The starting design is a 74-residue helical minibinder that sits against a bacterial pentapeptide repeat-containing protein.

Target sequence: MNRQPQIFTSELYQLLRLGEIEEFNARIASGETINLQGANLRGSDLRGLDADNLDFTDAYFRQADLRGLDLRNCKLEGASIHNAHISGTYFPENISSAEIMMSLQYGTRMRCNK

Starting binder sequence: SFIAYVLKNIAEYKKKVPGESMTEAVAKVVKSIFLKEHGKLSKEEKEKQKKIYRDFLYENFADGEEIFELAFIN

Predicted complex (target, then binder):
Amino acid sequence: MNRQPQIFTSELYQLLRLGEIEEFNARIASGETINLQGANLRGSDLRGLDADNLDFTDAYFRQADLRGLDLRNCKLEGASIHNAHISGTYFPENISSAEIMMSLQYGTRMRCNK
Amino acid sequence: SFIAYVLKNIAEYKKKVPGESMTEAVAKVVKSIFLKEHGKLSKEEKEKQKKIYRDFLYENFADGEEIFELAFIN
Repeated sequence: MNRQPQIFTSELYQLLRLGEIEEFNARIASGETINLQGANLRGSDLRGLDADNLDFTDAYFRQADLRGLDLRNCKLEGASIHNAHISGTYFPENISSAEIMMSLQYGTRMRCNK
Repeated sequence: SFIAYVLKNIAEYKKKVPGESMTEAVAKVVKSIFLKEHGKLSKEEKEKQKKIYRDFLYENFADGEEIFELAFIN
């Protein structure tokens, strides 16, 4: 099982890595799709992202800027947020506050409650 | 559970060495637990236990591969 951060060649993924969030949102709104499972987004500035329906399963958000994002309608099972900036961030209801805090503090993978 | 035990030990360790990176802290704590629980085993049995620890680290920590390398390879 590959448990390492993935760097994809997709132009759409690279927009996220570069912080080109308005362009990313526009392309998703135009109907483009992307699978971000396992994506390396460490250190990325993602503020302004429209995250609805995106799949961030196992994604890596260490030190990423997530402030103000609404993540309630995306998949985050196995994602990690060590030292991410999360002021004003909304997380899916199926991830407990304990899981979020552990991931912030220790870099653990978040587990969804079923 | 083992994850809860490990996290408690990391918290205690960080009180003593607050400036060390979390990755290094986890590696040292996990190695310390390994030596305490398995240090007297034969070389062959220790290798079997290391694989179990590798799987644990990979499943529970985003940086599990780096942690394993720091604890058991380097």

Binder residues L7 and I10 in helix 1 and M22 in helix 2 gather around target Y106. The end of helix 3 and the following loop run along target G107 to R109, making backbone hydrogen bonds. Binder D63 forms salt bridges with target R42 and R62, while binder E59 and E65 reach target R3 and Q4, respectively.

All structures and outcomes here are computed, and none has experimental confirmation. Each variant is compared with the parent sequence, meaning the best design so far.

## Variant 1: E65H

Q: True or false: the E65H variant is predicted to bind less tightly than the parent sequence.

A: False; it is predicted to bind more tightly, and E65H is carried forward. In helix 4, histidine gives up glutamate's hydrogen bond to target Q4 but still rests against that residue. Its ring may suit this surface better.

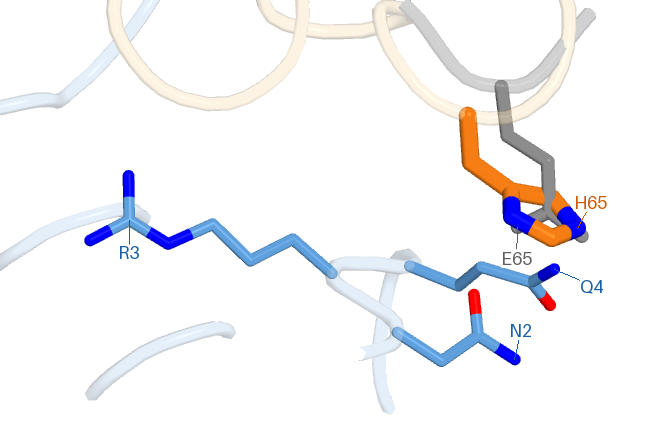
E65H near target N2, R3 and Q4, with the old side chain gray, the new one orange and target residues blue. The close-ups each come from a single predicted structure, whose polar contacts are dashed; some don't hold up in repeat predictions, and the text doesn't count them.

## Variant 2: H65Q

Q: Is the H65Q variant expected to bind less or more avidly than the parent sequence?

A: Less avidly, by prediction, so H65 stays. Glutamine restores the hydrogen bond to target Q4, while binder M22 loses target H82 and binder N60 replaces E59 at target R111. Since glutamine is uncharged, histidine's advantage probably goes beyond removing a negative charge.

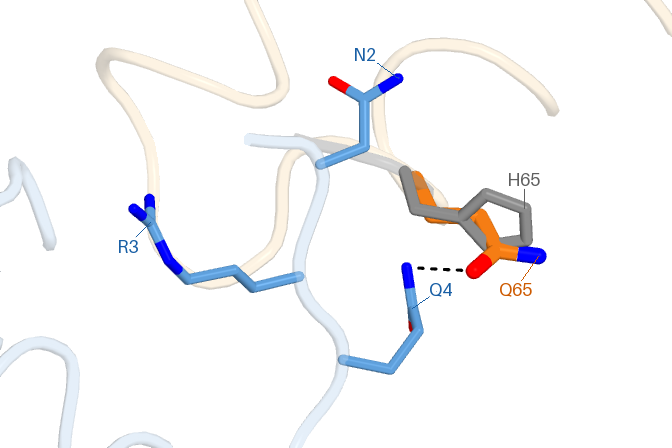
H65Q beside target N2, R3 and Q4.

## Variant 3: Y58W

Q: Is it true that the Y58W variant is predicted to bind more poorly?

A: No, predicted binding is comparable, and Y58 stays. This helix 3 residue hydrogen-bonds to target R109 through its backbone, which tryptophan also does.

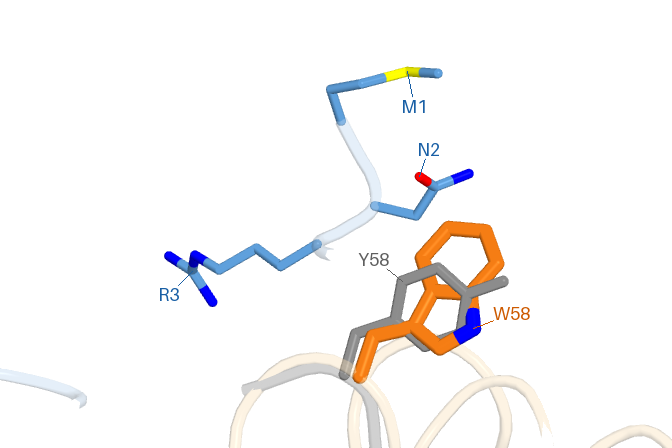
Y58W with target M1, N2 and R3.

## Variant 4: I10Q/Y58Q/D63E

Q: True or false: I10Q/Y58Q/D63E would cost the binder some predicted binding.

A: True; the predicted loss is large, and the parent sequence stands. The original residues contact target Y106, R109 and the R42 and R62 pair, respectively. The variant cannot be placed reliably on the target, so its contacts are unknown and no single edit can be blamed.

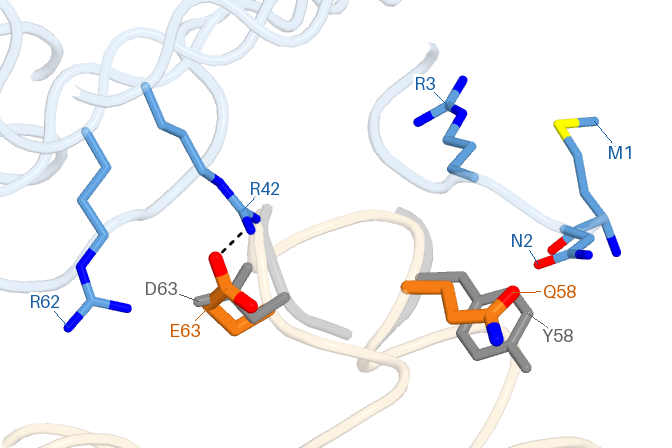
Y58Q and D63E with target M1, N2, R3, R42 and R62.

## Variant 5: A62G

Q: What's the binding verdict on A62G?

A: Favorable: predicted binding is stronger, and A62G joins the parent sequence. This loop residue keeps its backbone hydrogen bond to target G107 but no longer touches target Y60. Binder E66 gains salt bridges to target R42 and R62, while binder L7 loses target M102. Removing the methyl group may let the loop settle more comfortably.

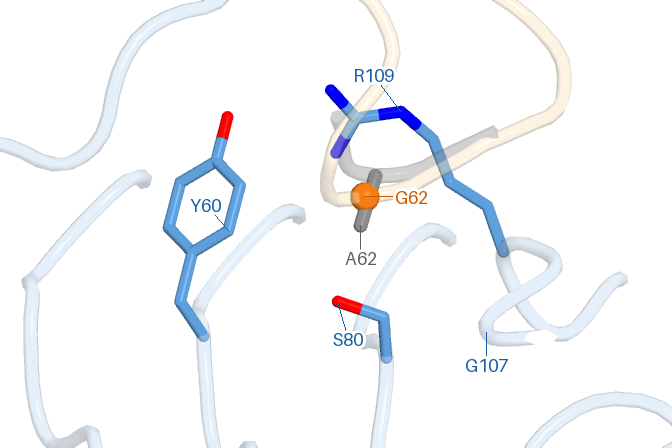
A62G among target Y60, S80, G107 and R109.

## Variant 6: I10V

Q: True or false: the I10V variant binds less tightly in the model.

A: False; modelled binding is roughly equal, and the edit is not adopted. The smaller valine still reaches target Y106 from helix 1, and binder L7 regains target M102 without evident benefit.

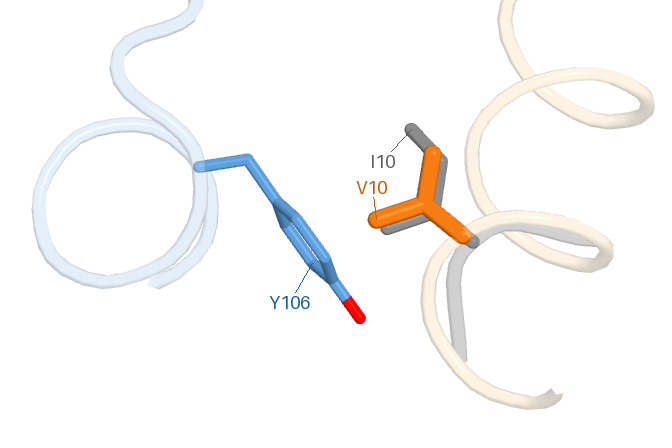
I10V beside target Y106.

## Variant 7: D63W

Q: Does D63W make predicted binding less or more avid?

A: Far less avid in the prediction, so D63 stays. The loop's salt bridges to target R42 and R62 disappear, and the binder shifts, with tryptophan lying against target Q4. Binder M22, E59 and E66 lose target H82, R3 and R62, respectively. A bulky, neutral ring seems a poor substitute for a small acid facing arginines.

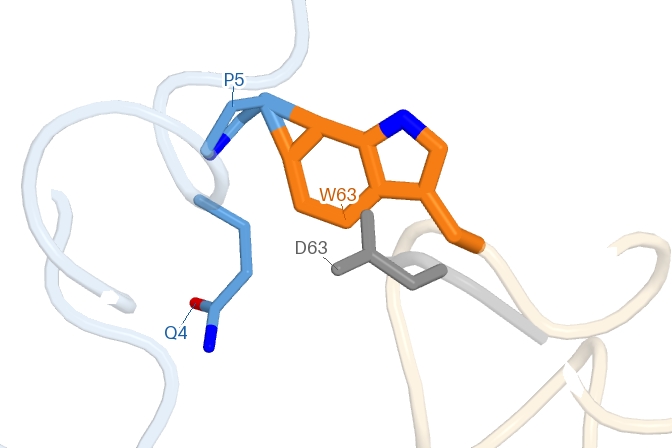
D63W near target Q4 and P5, with the old binder laid onto the new pose.

## Variant 8: M22Y

Q: A colleague expects the M22Y variant to bind more poorly. Does the prediction agree?

A: Yes, predicted binding is weaker, and M22 stays. Tyrosine keeps methionine's contacts with target H82 and Y106 and adds target R62, but binder E66 loses its salt bridge to target R42. The rigid ring may fit less well than a flexible chain.

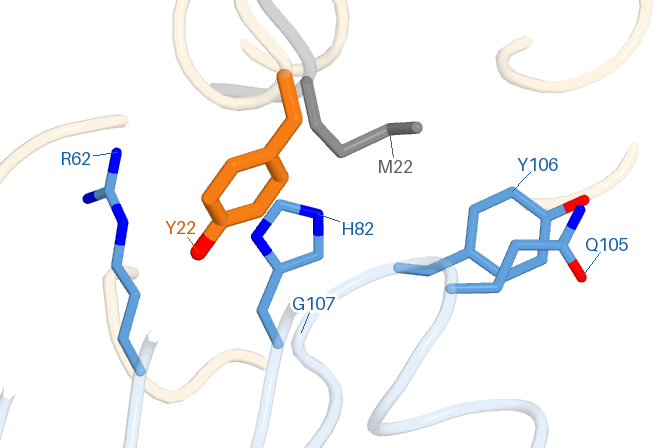
M22Y among target R62, H82, Q105, Y106 and G107.

## Variant 9: I10V/T23P/V26I

Q: True or false: I10V/T23P/V26I would cost some predicted binding.

A: False; predicted binding improves, and all three edits are carried forward. Binder V10 keeps the contact with target Y106. In helix 2, two positions that lacked steady contact now graze the target: P23 at target R62 and H82, and I26 at target Y106. Binder E66 loses target R42. Since I10V alone changes little, the gain probably involves the helix 2 edits, though their shares cannot be separated.

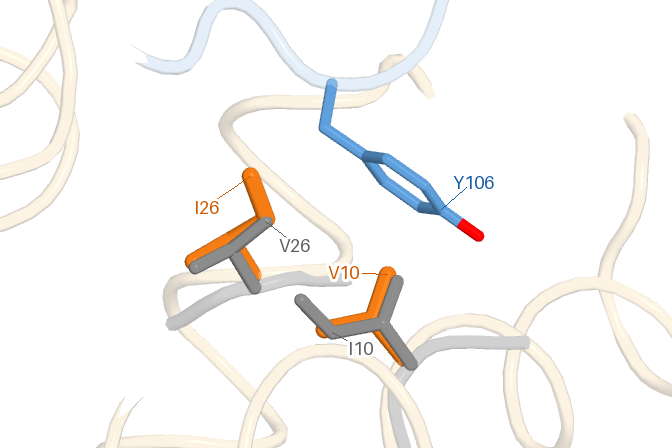
I10V and V26I around target Y106.

## Variant 10: N9G/G62A/D63E

Q: What's the verdict on N9G/G62A/D63E?

A: Unfavorable: predicted binding is weaker, and the parent sequence stands. Binder position 9, in helix 1, has no lasting target contact either way. Alanine again touches target Y60. Binder D63 engages target Y60 and R62, whereas E63 pairs with target R42 and R62, and binder E66 loses its bridge to R62. Any of the edits could contribute.

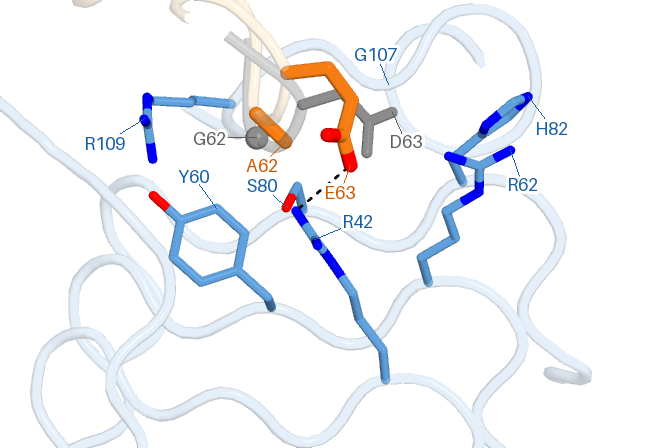
G62A and D63E with nearby target residues, including R42, Y60, R62 and G107.

## Variant 11: I26L

Q: True or false: the I26L variant is predicted to bind less tightly.

A: False; predicted binding is about equal, and I26 stays. Both isomers only brush target Y106, which may be why their branching matters little.

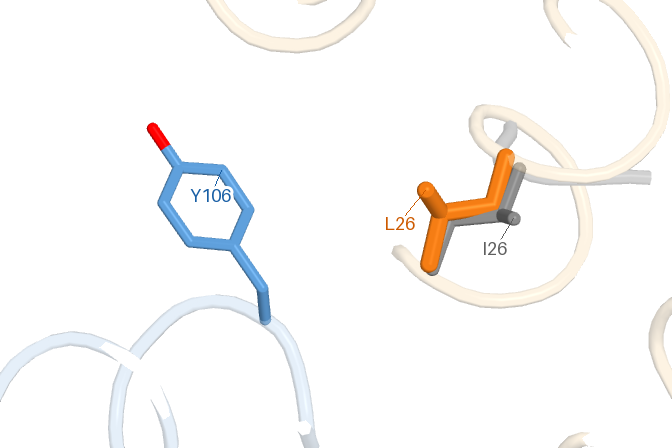
I26L beside target Y106.

## Variant 12: G62A

Q: Is the G62A variant expected to bind less or more avidly?

A: Far less avidly, by prediction, so G62 stays. Alanine keeps the backbone bond to target G107 and adds contact with target Y60, but binder E66 loses its salt bridge to target R62. Even a methyl group appears to disturb this loop's fit. The milder loss in variant 10 suggests that its other edits partly compensate.

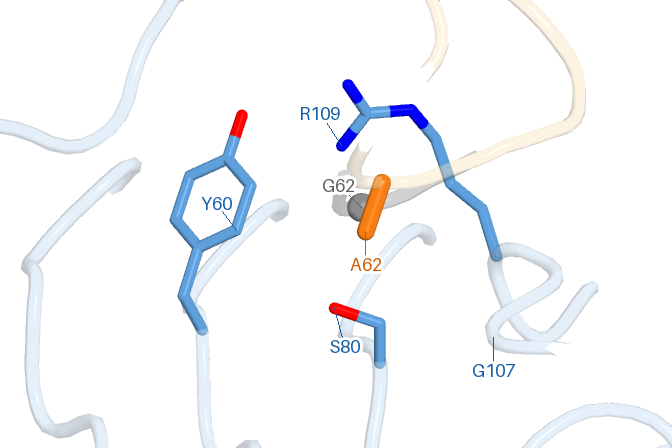
G62A among target Y60, S80, G107 and R109.

## Variant 13: G62Q

Q: Is it true that the G62Q variant is predicted to bind more poorly?

A: Yes, predicted binding is much poorer, and G62 stays. Glutamine keeps the backbone bond to target G107, lies against target Y60 and R62, and hydrogen-bonds to target S80. Yet binder E66 again loses target R62. Leaving this space empty seems worth more than the added contacts.

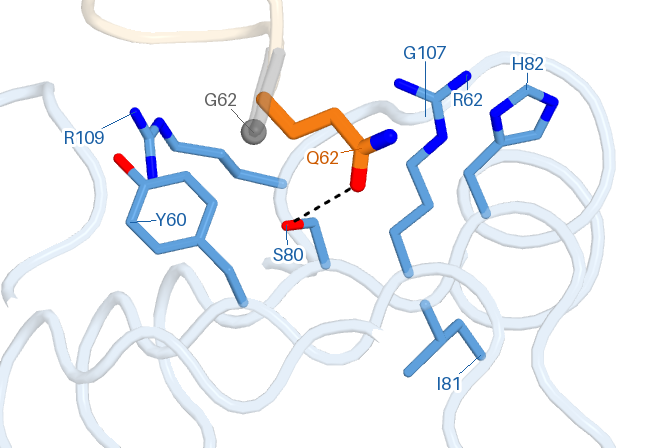
G62Q with surrounding target residues, including Y60, R62, S80 and G107.

## Variant 14: Y58L

Q: True or false: Y58L would sacrifice some predicted binding.

A: False; predicted binding is retained, though Y58 stays. Leucine preserves the backbone bond to target R109 and adds contact with target R3. As tyrosine, tryptophan and leucine fare alike, the backbone probably does the main work here.

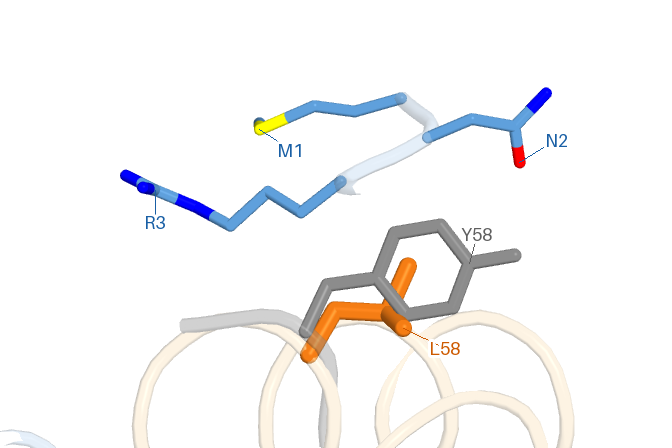
Y58L with target M1, N2 and R3.

## Variant 15: L7M

Q: What's the binding verdict on L7M?

A: Unfavorable: computed binding is weaker, so L7 stays. Methionine keeps leucine's contact with target Y106 and also reaches target M102 from helix 1. These contacts do not explain the loss.

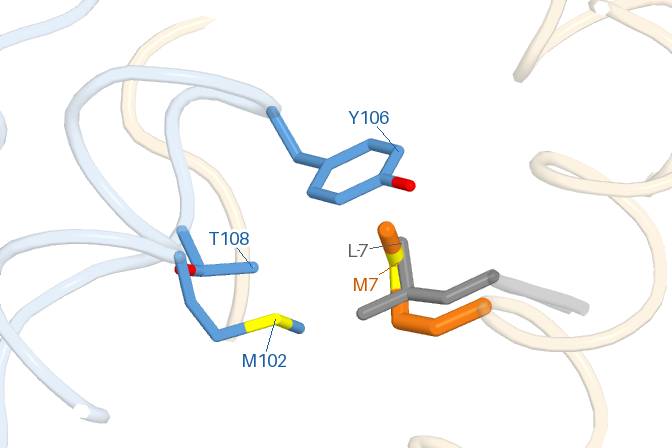
L7M near target M102, Y106 and T108.

## Variant 16: M22A/G62A/H65E

Q: True or false: the M22A/G62A/H65E variant is predicted to bind less tightly.

A: True, by a wide predicted margin, and none of the edits is kept. Binder A22 only skims target H82, Q105 and Y106, whereas methionine rests on Y106. Binder E65 trades packing against target Q4 and P5 for a hydrogen bond to Q4. Binder A62 meets target Y60, and binder E66 loses target R62. G62A alone is very costly, so the other edits' shares are unclear.

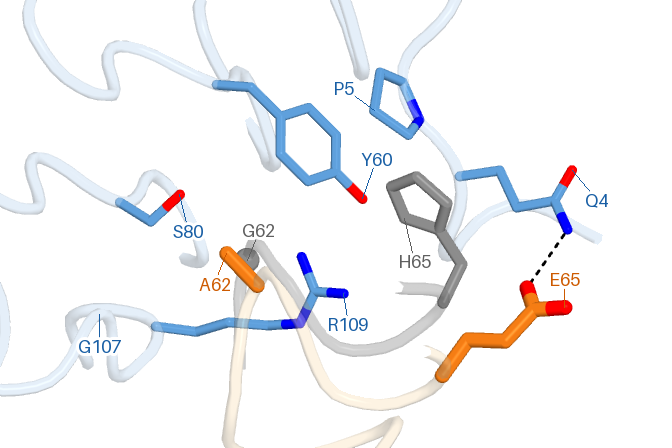
G62A and H65E with target Q4, P5, Y60, S80, G107 and R109.

## Variant 17: M22P/P23E/G62A

Q: Does M22P/P23E/G62A make modelled binding less or more avid?

A: Much less avid in the model, and the parent sequence stands. Binder P22 contacts target H82 instead of Y106. Binder E23 turns proline's light touch on target R62 into a salt bridge, while binder E66 loses its own, and A62 again meets target Y60. The helix 2 edits do not rescue G62A.

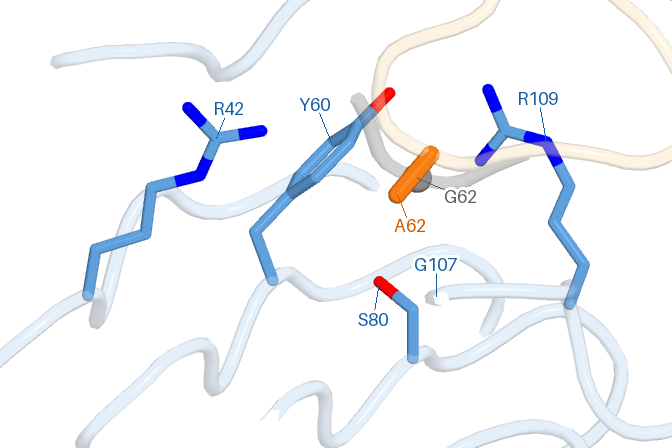
G62A with target R42, Y60, S80, G107 and R109.

## Variant 18: M22E

Q: A colleague expects poorer binding from M22E. Does the model agree?

A: Yes, predicted binding falls, and M22 stays. Glutamate still lies against target Y106, and binder Y58 gains contact with target R3. A charged group is plausibly less suited than methionine to packing on an aromatic ring.

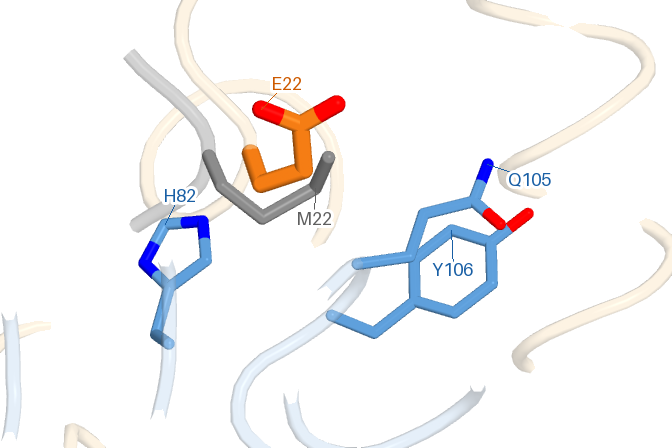
M22E near target H82, Q105 and Y106.

## What the predictions favor

The best design overall is variant 9, which differs from the start by I10V/T23P/V26I/A62G/E65H. It is predicted to bind far better than the starting design, with a confidently modelled interface.

Final binder sequence: SFIAYVLKNVAEYKKKVPGESMPEAIAKVVKSIFLKEHGKLSKEEKEKQKKIYRDFLYENFGDGHEIFELAFIN

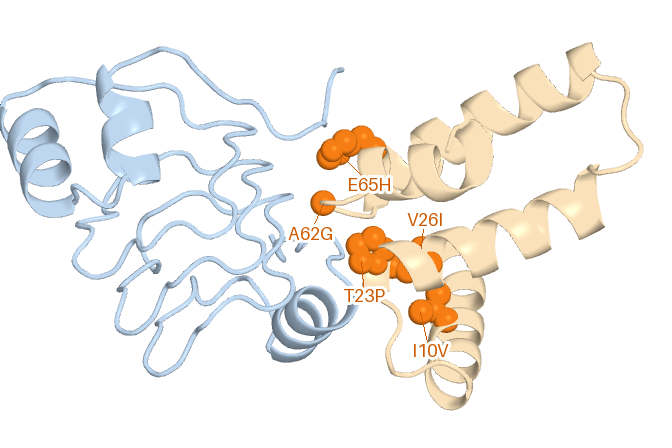
The whole final complex, with the target pale blue, the binder pale orange and side chains that differ from the start as orange spheres.

The predictions favor a binder that lies close along target G107 to R109, with backbone hydrogen bonds from binder positions 58, 60 and 62 and binder F61 against target T108. Position 62 does best as glycine, while position 58 accepts several large hydrophobic residues. Acidic binder residues meet the target's arginines: E59 at R3, and D63 and E66 at R62. At binder position 65, histidine against target Q4 and P5 is preferred to glutamate or glutamine.

Around target Y106, the predictions favor nonpolar binder side chains: leucine at 7, valine or isoleucine at 10, and methionine at 22. Proline at 23 with isoleucine or leucine at 26 is supported only as a combination.

The edits to avoid most are alanine or glutamine at 62 and tryptophan at 63, followed by tyrosine or glutamate at 22 and methionine at 7. Several of these add contacts yet weaken predicted binding, so fit appears to matter more than touching more of the target.